The target is a bacterial DUF2255 family protein, possibly a single domain of it: MEVVELHTQDEKGETVTTRLWIVDDEGYQYLRVGADGSGWFSRLQANGSFEMTRDGVTARYETVLRRDKSDRINDLMQVKYTWGDSLIGTLVGSREKSIPIELHPLS

The starting binder is a 115-residue nanobody: QVQLQESGGGLVQAGGSLRLSCAVSGINISNYFIYWYRQAPGKQRELVAIITNFGRKTYADSAKGRFTISRDNTKNTVYLQMDNLKPEDTAVYYCNADYIYGSYWGQGTQVTVSS

Folding the sequences together gives this model.
């Protein structure tokens, strides 16, 4: 089960590492943020960009919200991380619980 | 109450230009990602351009090199400059402001490109 590490900076400049699920679609990488907000996304918004480590490779990214891909990305996440009986549980949940975050490489 | 109002659409001949505006009230666009979408009759809505809250711009392949998204935070307004227009660009164009807490849409402006 693949988990990536996001490295963001807090108000004091200290690195905060957050472990997240990731999927690939159409040549981009996608994370999800909850509709109630997340600390890592708030830090990302304040910083403008962040580093992510995936498979031991660290690179810097900017993000774009892709609410238009919510159904697609949520389906991909379900297939990759959720299987069998838990699929029924996710169909009962809120349809706007998670928002896709598209990653754009900087360097 | 949040309102997005598109303007600047109309009828134009192929090869011409239009500048769309999206005037926003009720929120501060500097905190939002702003999108232009378009929808032609009988087709799914498609993304055209994005400008992030930090000003980075992304375009769909169909728009690259011809369209330019921009924003003026002091006027709370977003623009889409459309050059070298083609009949395939005929659609209703919508602006959208999105952040985690909500997504807001305009009512759209019609762009019609004649051959």
């Amino acid at each position: 089960m693949e988990v990536v590490e996001l490295h963001t900076q807090d108000e004091k400049g200290e690195t905060v590492t957050t472990r997240l699920w990731i999927v690939d679609d159409e040549g981009y990488q996608y994370l999800r943020v909850g509709a109630d907000g997340s600390g890592w996304f708030s830090r990302l918004q304040a910083n403008g960009s962040f580093e992510m480590t995936r498979d031991g490779v660290t690179a810097r990214y900017e993000t774009v919200l892709r609410r238009d891909k919510s159904d697609r990305i949520n389906d991909l996440m379900q297939v990759k991380y959720t299987w069998g009986d838990s699929l029924i549980g996710t169909l009962v949940g809120s349809r706007e619980k998670s928002i896709p975050i598209e990653l754009h490489p900087l360097s | 109450q949040v309102q997005l109002q598109e303007s600047g659409g109309g009828l134009v001949q192929a090869g011409g230009s239009l500048r769309l505006s999206c005037a926003v009230s009720g929120i501060n666009i500097s905190n939002y990602f702003i999108y232009w979408y378009r929808q032609a009759p009988g087709k799914q809505r498609e993304l055209v351009a994005i400008i992030t809250n930090f000003g980075r711009k992304t375009y769909a392949d169909s728009a690259k090199g011809r369209f330019t998204i921009s924003r003026d935070n002091t006027k709370n307004t977003v623009y889409l400059q459309m050059d070298n227009l083609k009949p395939e660009d005929t659609a209703v164009y919508y602006c959208n402001a999105d952040y985690i807490y909500g997504s807001y849409w305009g009512q759209g402006t019609q762009v019609t490109v004649s051959s």

The site centres on a target strand running from E62 to R66, followed by a loop bearing R67 and D68. Around it lie strand residues V33, I99 and H104, the G34–G37 loop, and helical F41 and Q45. The surface thus mixes hydrophobic side chains, charges and accessible backbone.

All structures and outcomes here are computed, and no affinity has been measured. Each step makes substitutions in the template, the best nanobody so far, and is compared with it. Numbering is sequential along each chain rather than by an antibody scheme.

## Step 1: Across the three CDRs

Y35D, T52V, T58P and I100L are made together. Y35 hydrogen-bonds to the backbone of target L65, and T52 grazes target T63 and V64. T58 meets target H104, while I100 lies against target G37, F41 and I99. Predicted affinity falls, and no reliable pose emerges. Aspartate may be too short to replace Y35, but no single change can be blamed.

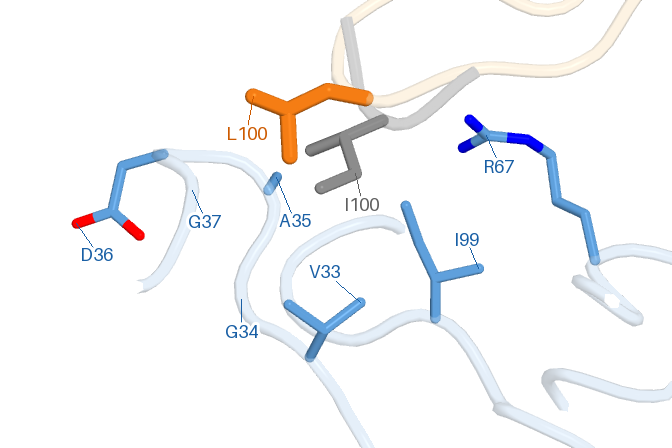
I100L, laid onto the template's pose near target V33, G37 and I99, with the old side chain gray, the new one orange and target residues blue. Each close-up shows one of several predicted models, with close polar atoms joined by dashes; the description keeps to bonds found in a majority of the models.

## Step 2: A CDR3 glycine

G102E replaces a residue that only brushes target R67. The variant is less likely to bind, by the model, and its placement is uncertain. Although glutamate could pair with arginine, the loop may need glycine's flexibility or small size.

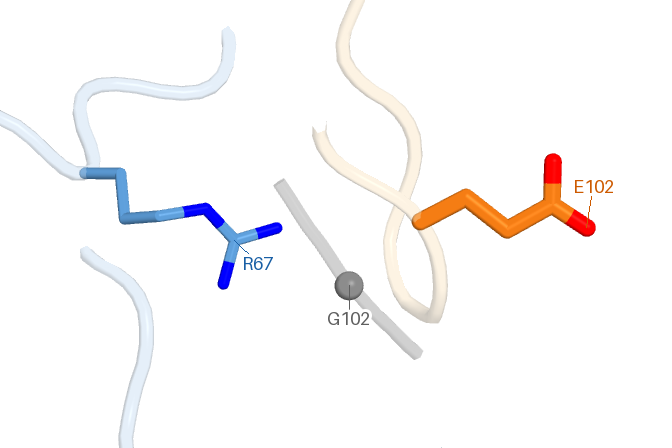
G102E beside target R67.

## Step 3: Leucine at 100

I100L now stands alone, altering the contact with target G37, F41 and I99. Predicted affinity is essentially unchanged, and the template stays. Leucine keeps G37 and F41, loses I99 and adds a backbone hydrogen bond to target R67, while binder R56 and S103 each lose a contact. The pocket appears to tolerate another aliphatic shape.

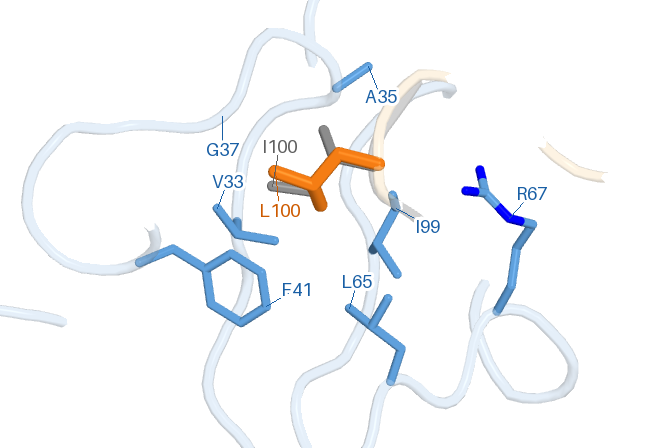
I100L among target G37, F41, R67 and I99.

## Step 4: The CDR2 arginine

R56N replaces an arginine that forms a salt bridge with target E62 and hydrogen-bonds to target H104. This is predicted to weaken binding, and leaves no dependable pose. Short, neutral asparagine cannot supply the salt bridge, which is the probable cost.

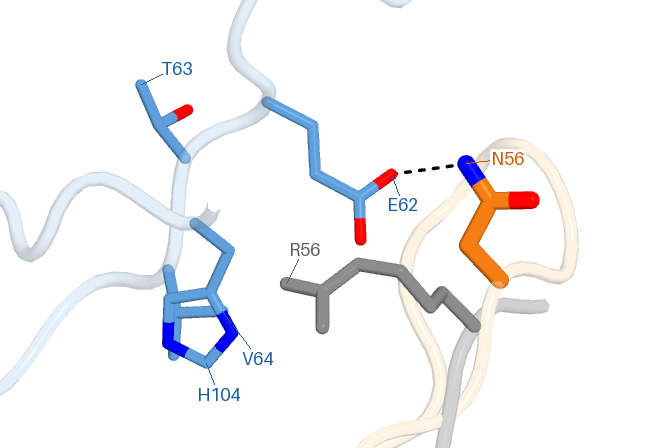
R56N near target E62 and H104.

## Step 5: Rings and branched side chains

F33Y, T58I, Y99T and I100V are combined. F33 covers target V64 and L65, T58 meets target H104, Y99 hydrogen-bonds to target Q45 and R67, and I100 sits against target F41. The variant scores level with the template and is not kept.

Y33 adds hydrogen bonds to target T63, I58 reaches target V64, and V100 trades target G37 for V33. T99 loses Q45 but keeps its backbone bond to R67. Gains and losses may cancel.

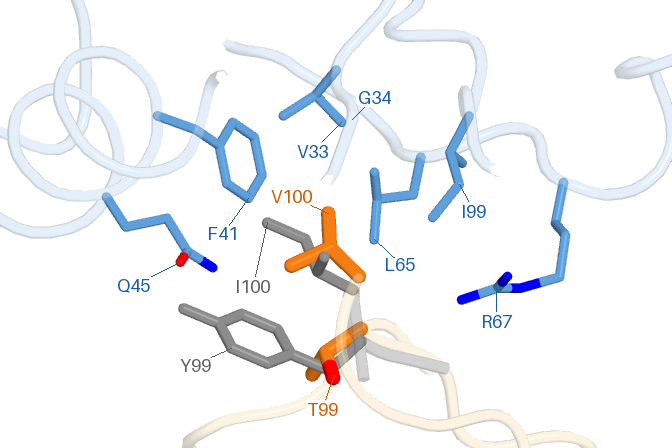
I100V and Y99T near target V33, F41, Q45 and R67.

## Step 6: Positions 53 and 98

N53A accompanies D98K. N53 scarcely reaches target Q45, whereas D98 forms a salt bridge with target R67. Predicted affinity decreases, with no trustworthy pose. Lysine facing arginine would turn attraction into repulsion, a plausible cause, though N53A may contribute.

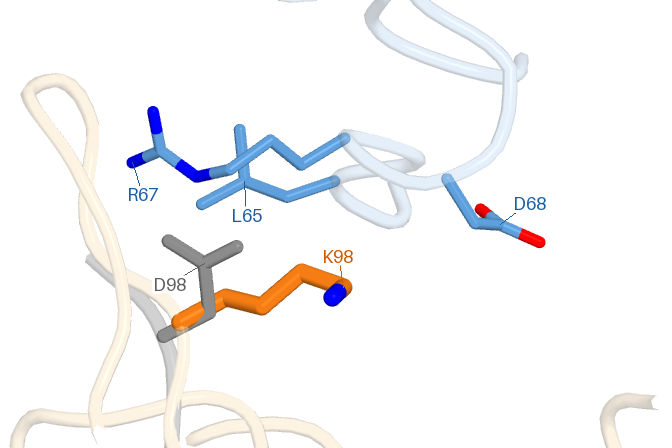
D98K, laid onto the template's pose near target L65, R67 and D68.

## Step 7: CDR2 and position 99

This step makes I50E, T52Y, F54I and Y99S. I50 rests on target V64, with T52 at its edge. F54 covers target Q45 and G48, and Y99 also contacts Q45. The design scores below the template and cannot be placed with confidence. A charge against hydrophobic V64 is one suspect among four.

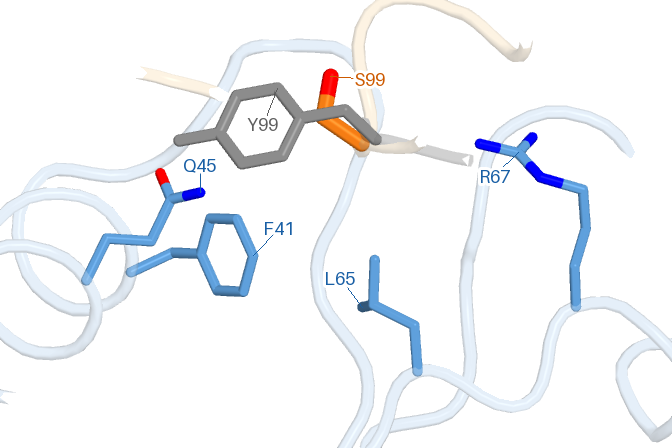
Y99S near target F41, Q45 and R67.

## Step 8: CDR2 and position 33

F33L, I50D, T52V and F54Q alter the three binder residues around target V64 and the ring over target Q45 and G48. By the model, this variant is less likely to bind, and its pose is unresolved. Losing two rings and again putting an acid beside V64 may strip away hydrophobic contact.

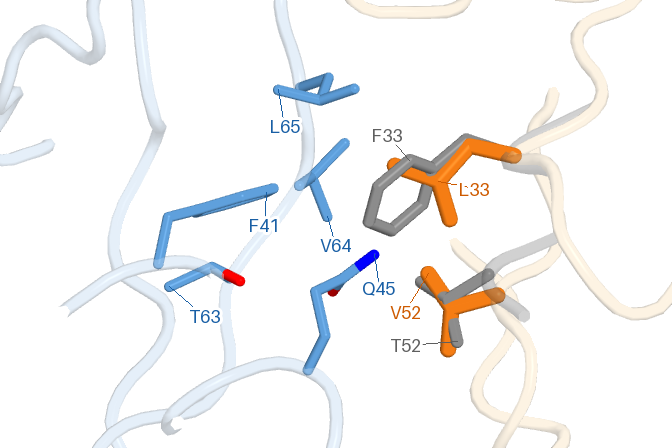
F33L and T52V, laid onto the template's pose near target T63, V64 and L65.

## Step 9: Tryptophan at 35

Y35W replaces the tyrosine that lies against target L65 and hydrogen-bonds to its backbone. Predicted affinity falls, and no convincing pose is found. Tryptophan is bulkier and, like the aspartate of step 1, cannot put a hydroxyl in the same place, suggesting a need for tyrosine's geometry.

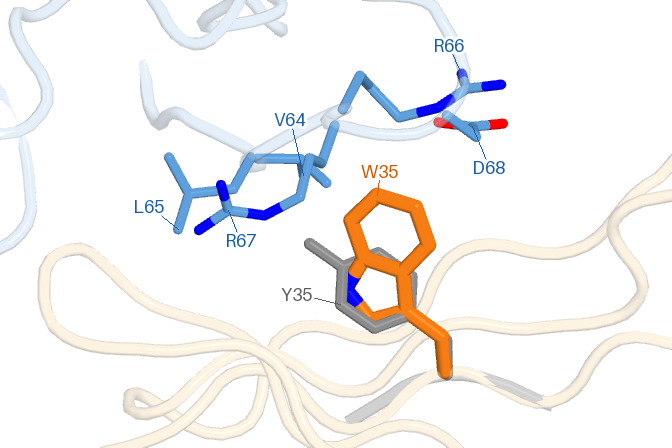
Y35W, laid onto the template's pose beside target V64 through D68.

## Step 10: Valine at 58

T58V swaps a hydroxyl for a methyl group in the residue touching target H104. Predicted affinity rises, and this becomes the template. Valine keeps that contact. Binder R56 moves its hydrogen bond from H104 to the backbone of target P105, and binder S103 leaves target R67. A nonpolar group may suit the histidine ring better, though the contacts do not clearly explain the gain.

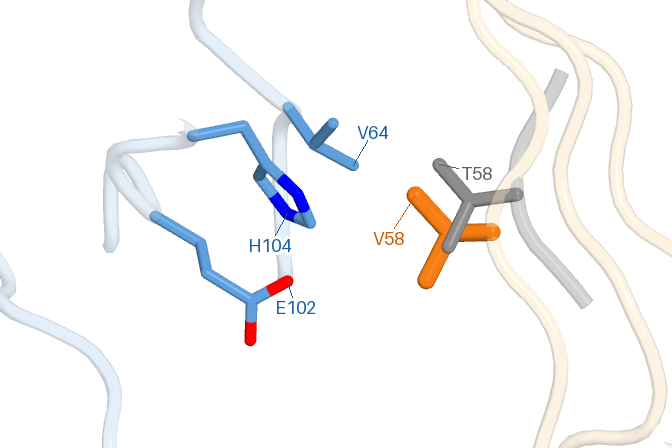
T58V near target V64, E102 and H104.

## Step 11: Positions 56 and 99

R56K is paired with Y99N. R56 engages target E62, H104 and P105, while Y99 hydrogen-bonds to target Q45 and R67. The pair is predicted to strengthen binding greatly, and both substitutions join the template.

K56 retains the E62 salt bridge and H104 contact, while N99 only skims target L65. Binder D98 and I100 now reach L65, and F54 reaches target N47. Removing the bulky tyrosine may let CDR3 settle closer, but the two effects are not separated.

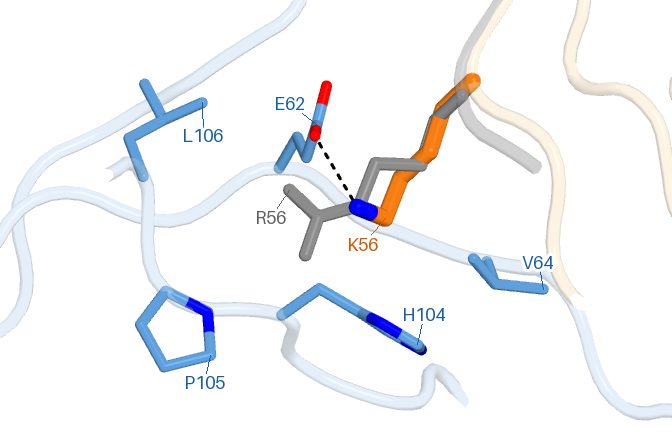
R56K near target E62, H104 and P105.

## Step 12: Four conservative changes

K56R, V58I, N99S and I100V follow. K56 pairs with target E62, V58 meets target H104, N99 skims target L65, and I100 now contacts target V33, F41, L65 and I99. Predicted affinity drops sharply.

R56 keeps the salt bridge, I58 adds target V64, and S99 forms a backbone hydrogen bond to target R67. V100 lacks isoleucine's bond to R67 and loses V33 and L65. Binder F54, D98 and Y101 also shed contacts, suggesting a looser fit.

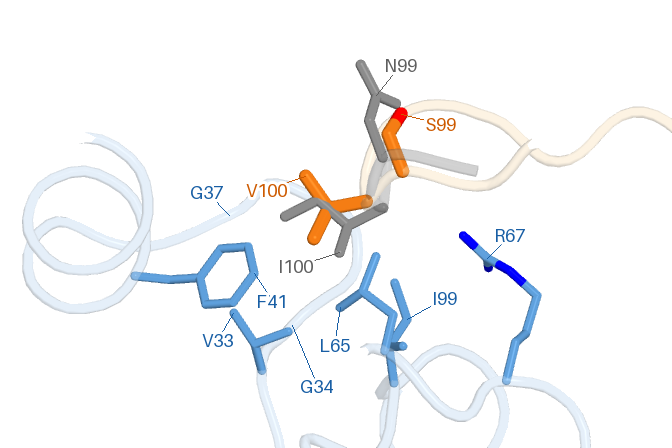
I100V and N99S near target V33, F41, L65 and R67.

## Step 13: A related set with F54L

F54L joins V58I, N99S and I100V, whose template contacts are as in step 12. F54 spans target Q45, N47 and G48. The variant scores far below the template. Of these, leucine keeps only G48. The other three substitutions reproduce their step 12 contacts, and binder D98 again leaves target L65, so the shared trio may be responsible.

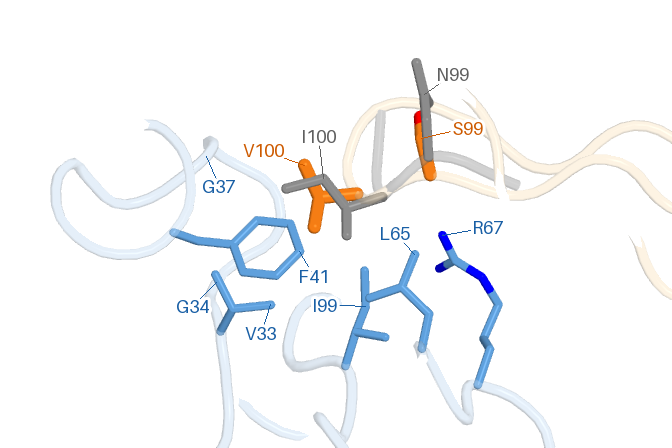
I100V and N99S near target F41, L65, R67 and I99.

## Step 14: Aspartate at 100

I100D puts a charge among target V33, F41, L65 and I99. The model finds this variant much less likely to bind and offers no reliable pose. Burying a carboxylate here would probably cost its hydration with little in return.

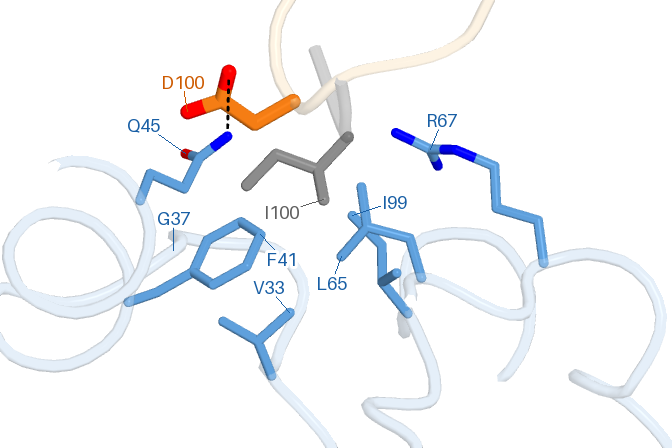
I100D among target V33, F41, L65 and I99.

## Step 15: Valine at 100

I100V alone shortens the side chain in that same pocket by one carbon. Predicted affinity holds steady, and the template is retained. Valine preserves all four hydrophobic contacts and the backbone bond to target R67. By itself, it therefore does not explain steps 12 and 13, which points toward V58I, N99S or the combination.

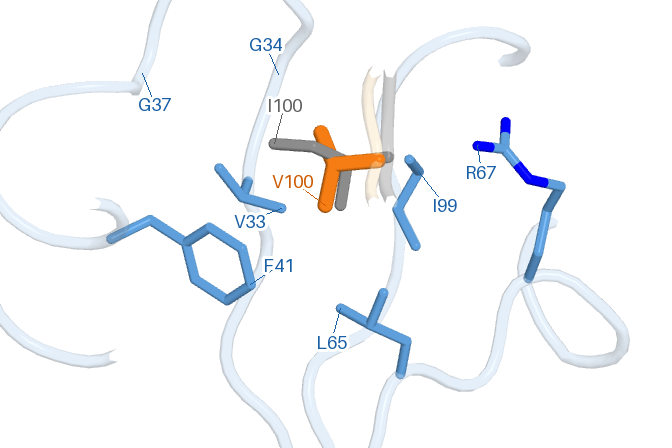
I100V among target V33, F41, L65 and I99.

## Step 16: Methionine at 50

I50M changes a branched side chain resting on target V64. It is predicted to weaken binding considerably. Methionine still touches V64, and binder Y101 loses target D36. The contacts hardly account for so large a fall, though isoleucine's compact shape may matter.

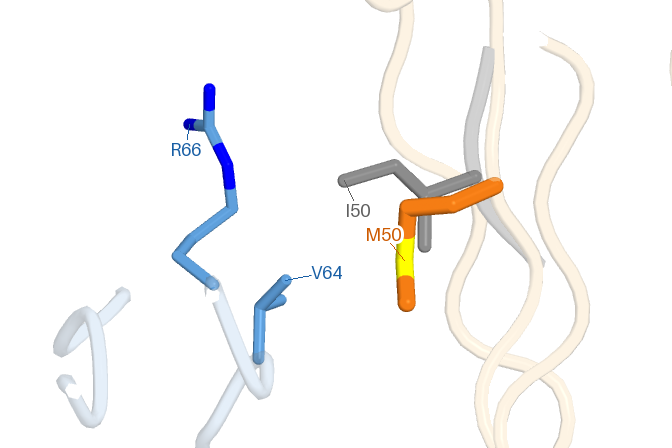
I50M near target V64 and R66.

## Step 17: CDR1 and CDR3

F33Y, I100V, Y101I and S103N are made together. F33 contacts target Q45, V64 and L65, and I100 occupies the pocket. Y101 lies on target D36 and G37, and S103 grazes target R67. Predicted affinity increases, and all four are kept.

Y33 adds a hydrogen bond to target T63, V100 adds target A35, and N103 rests against R67, while I101 makes only faint contact. Binder N53 gains a bond to the backbone of target Q45, and binder Y37 leaves target D68. The new polar contacts may help, but none is isolated, and F33Y brought no net gain within step 5.

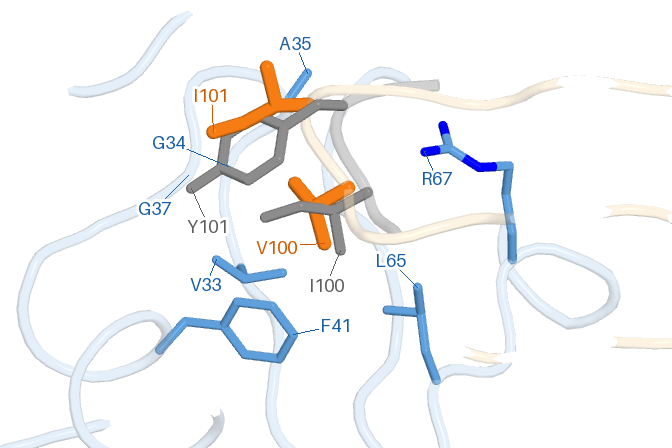
I100V and Y101I near target V33, A35, F41 and L65.

## What the target asks of a binder

The best design comes from step 17 and carries F33Y, R56K, T58V, Y99N, I100V, Y101I and S103N. It has a confidently modelled interface and scores far above the starting nanobody.

Its sequence is: QVQLQESGGGLVQAGGSLRLSCAVSGINISNYYIYWYRQAPGKQRELVAIITNFGKKVYADSAKGRFTISRDNTKNTVYLQMDNLKPEDTAVYYCNADNVIGNYWGQGTQVTVSS

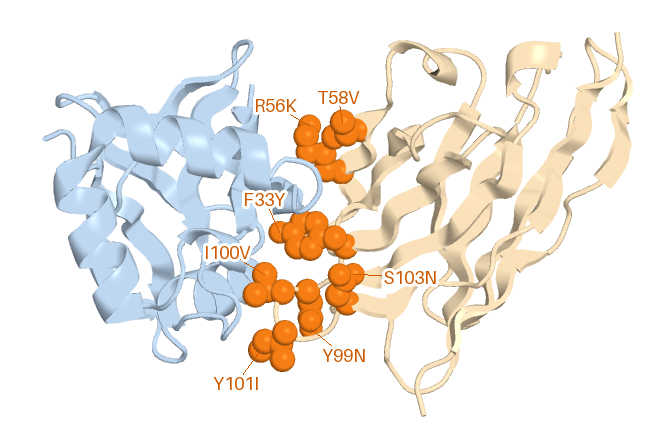
The final complex, with the target pale blue, the binder pale orange and side chains that differ from the start as orange spheres.

The predictions favor an aliphatic residue at binder position 100, in the pocket of target V33, F41, L65 and I99. Along the target strand, they favor an aromatic ring at 33, tyrosine at 35 for the L65 backbone, and isoleucine at 50 against V64. Complementary charges flank this core, with binder K56 facing target E62 and binder D98 facing target R67. Binder F54 covers target Q45 through G48. Valine is favored over threonine at 58, and asparagine at 99 is supported in combination with K56.

The single substitutions to avoid, by the model, are I100D, I50M, Y35W, R56N and G102E. Acids at 50, lysine at 98, and I58 with S99 are also suspect, though they appear only alongside other changes.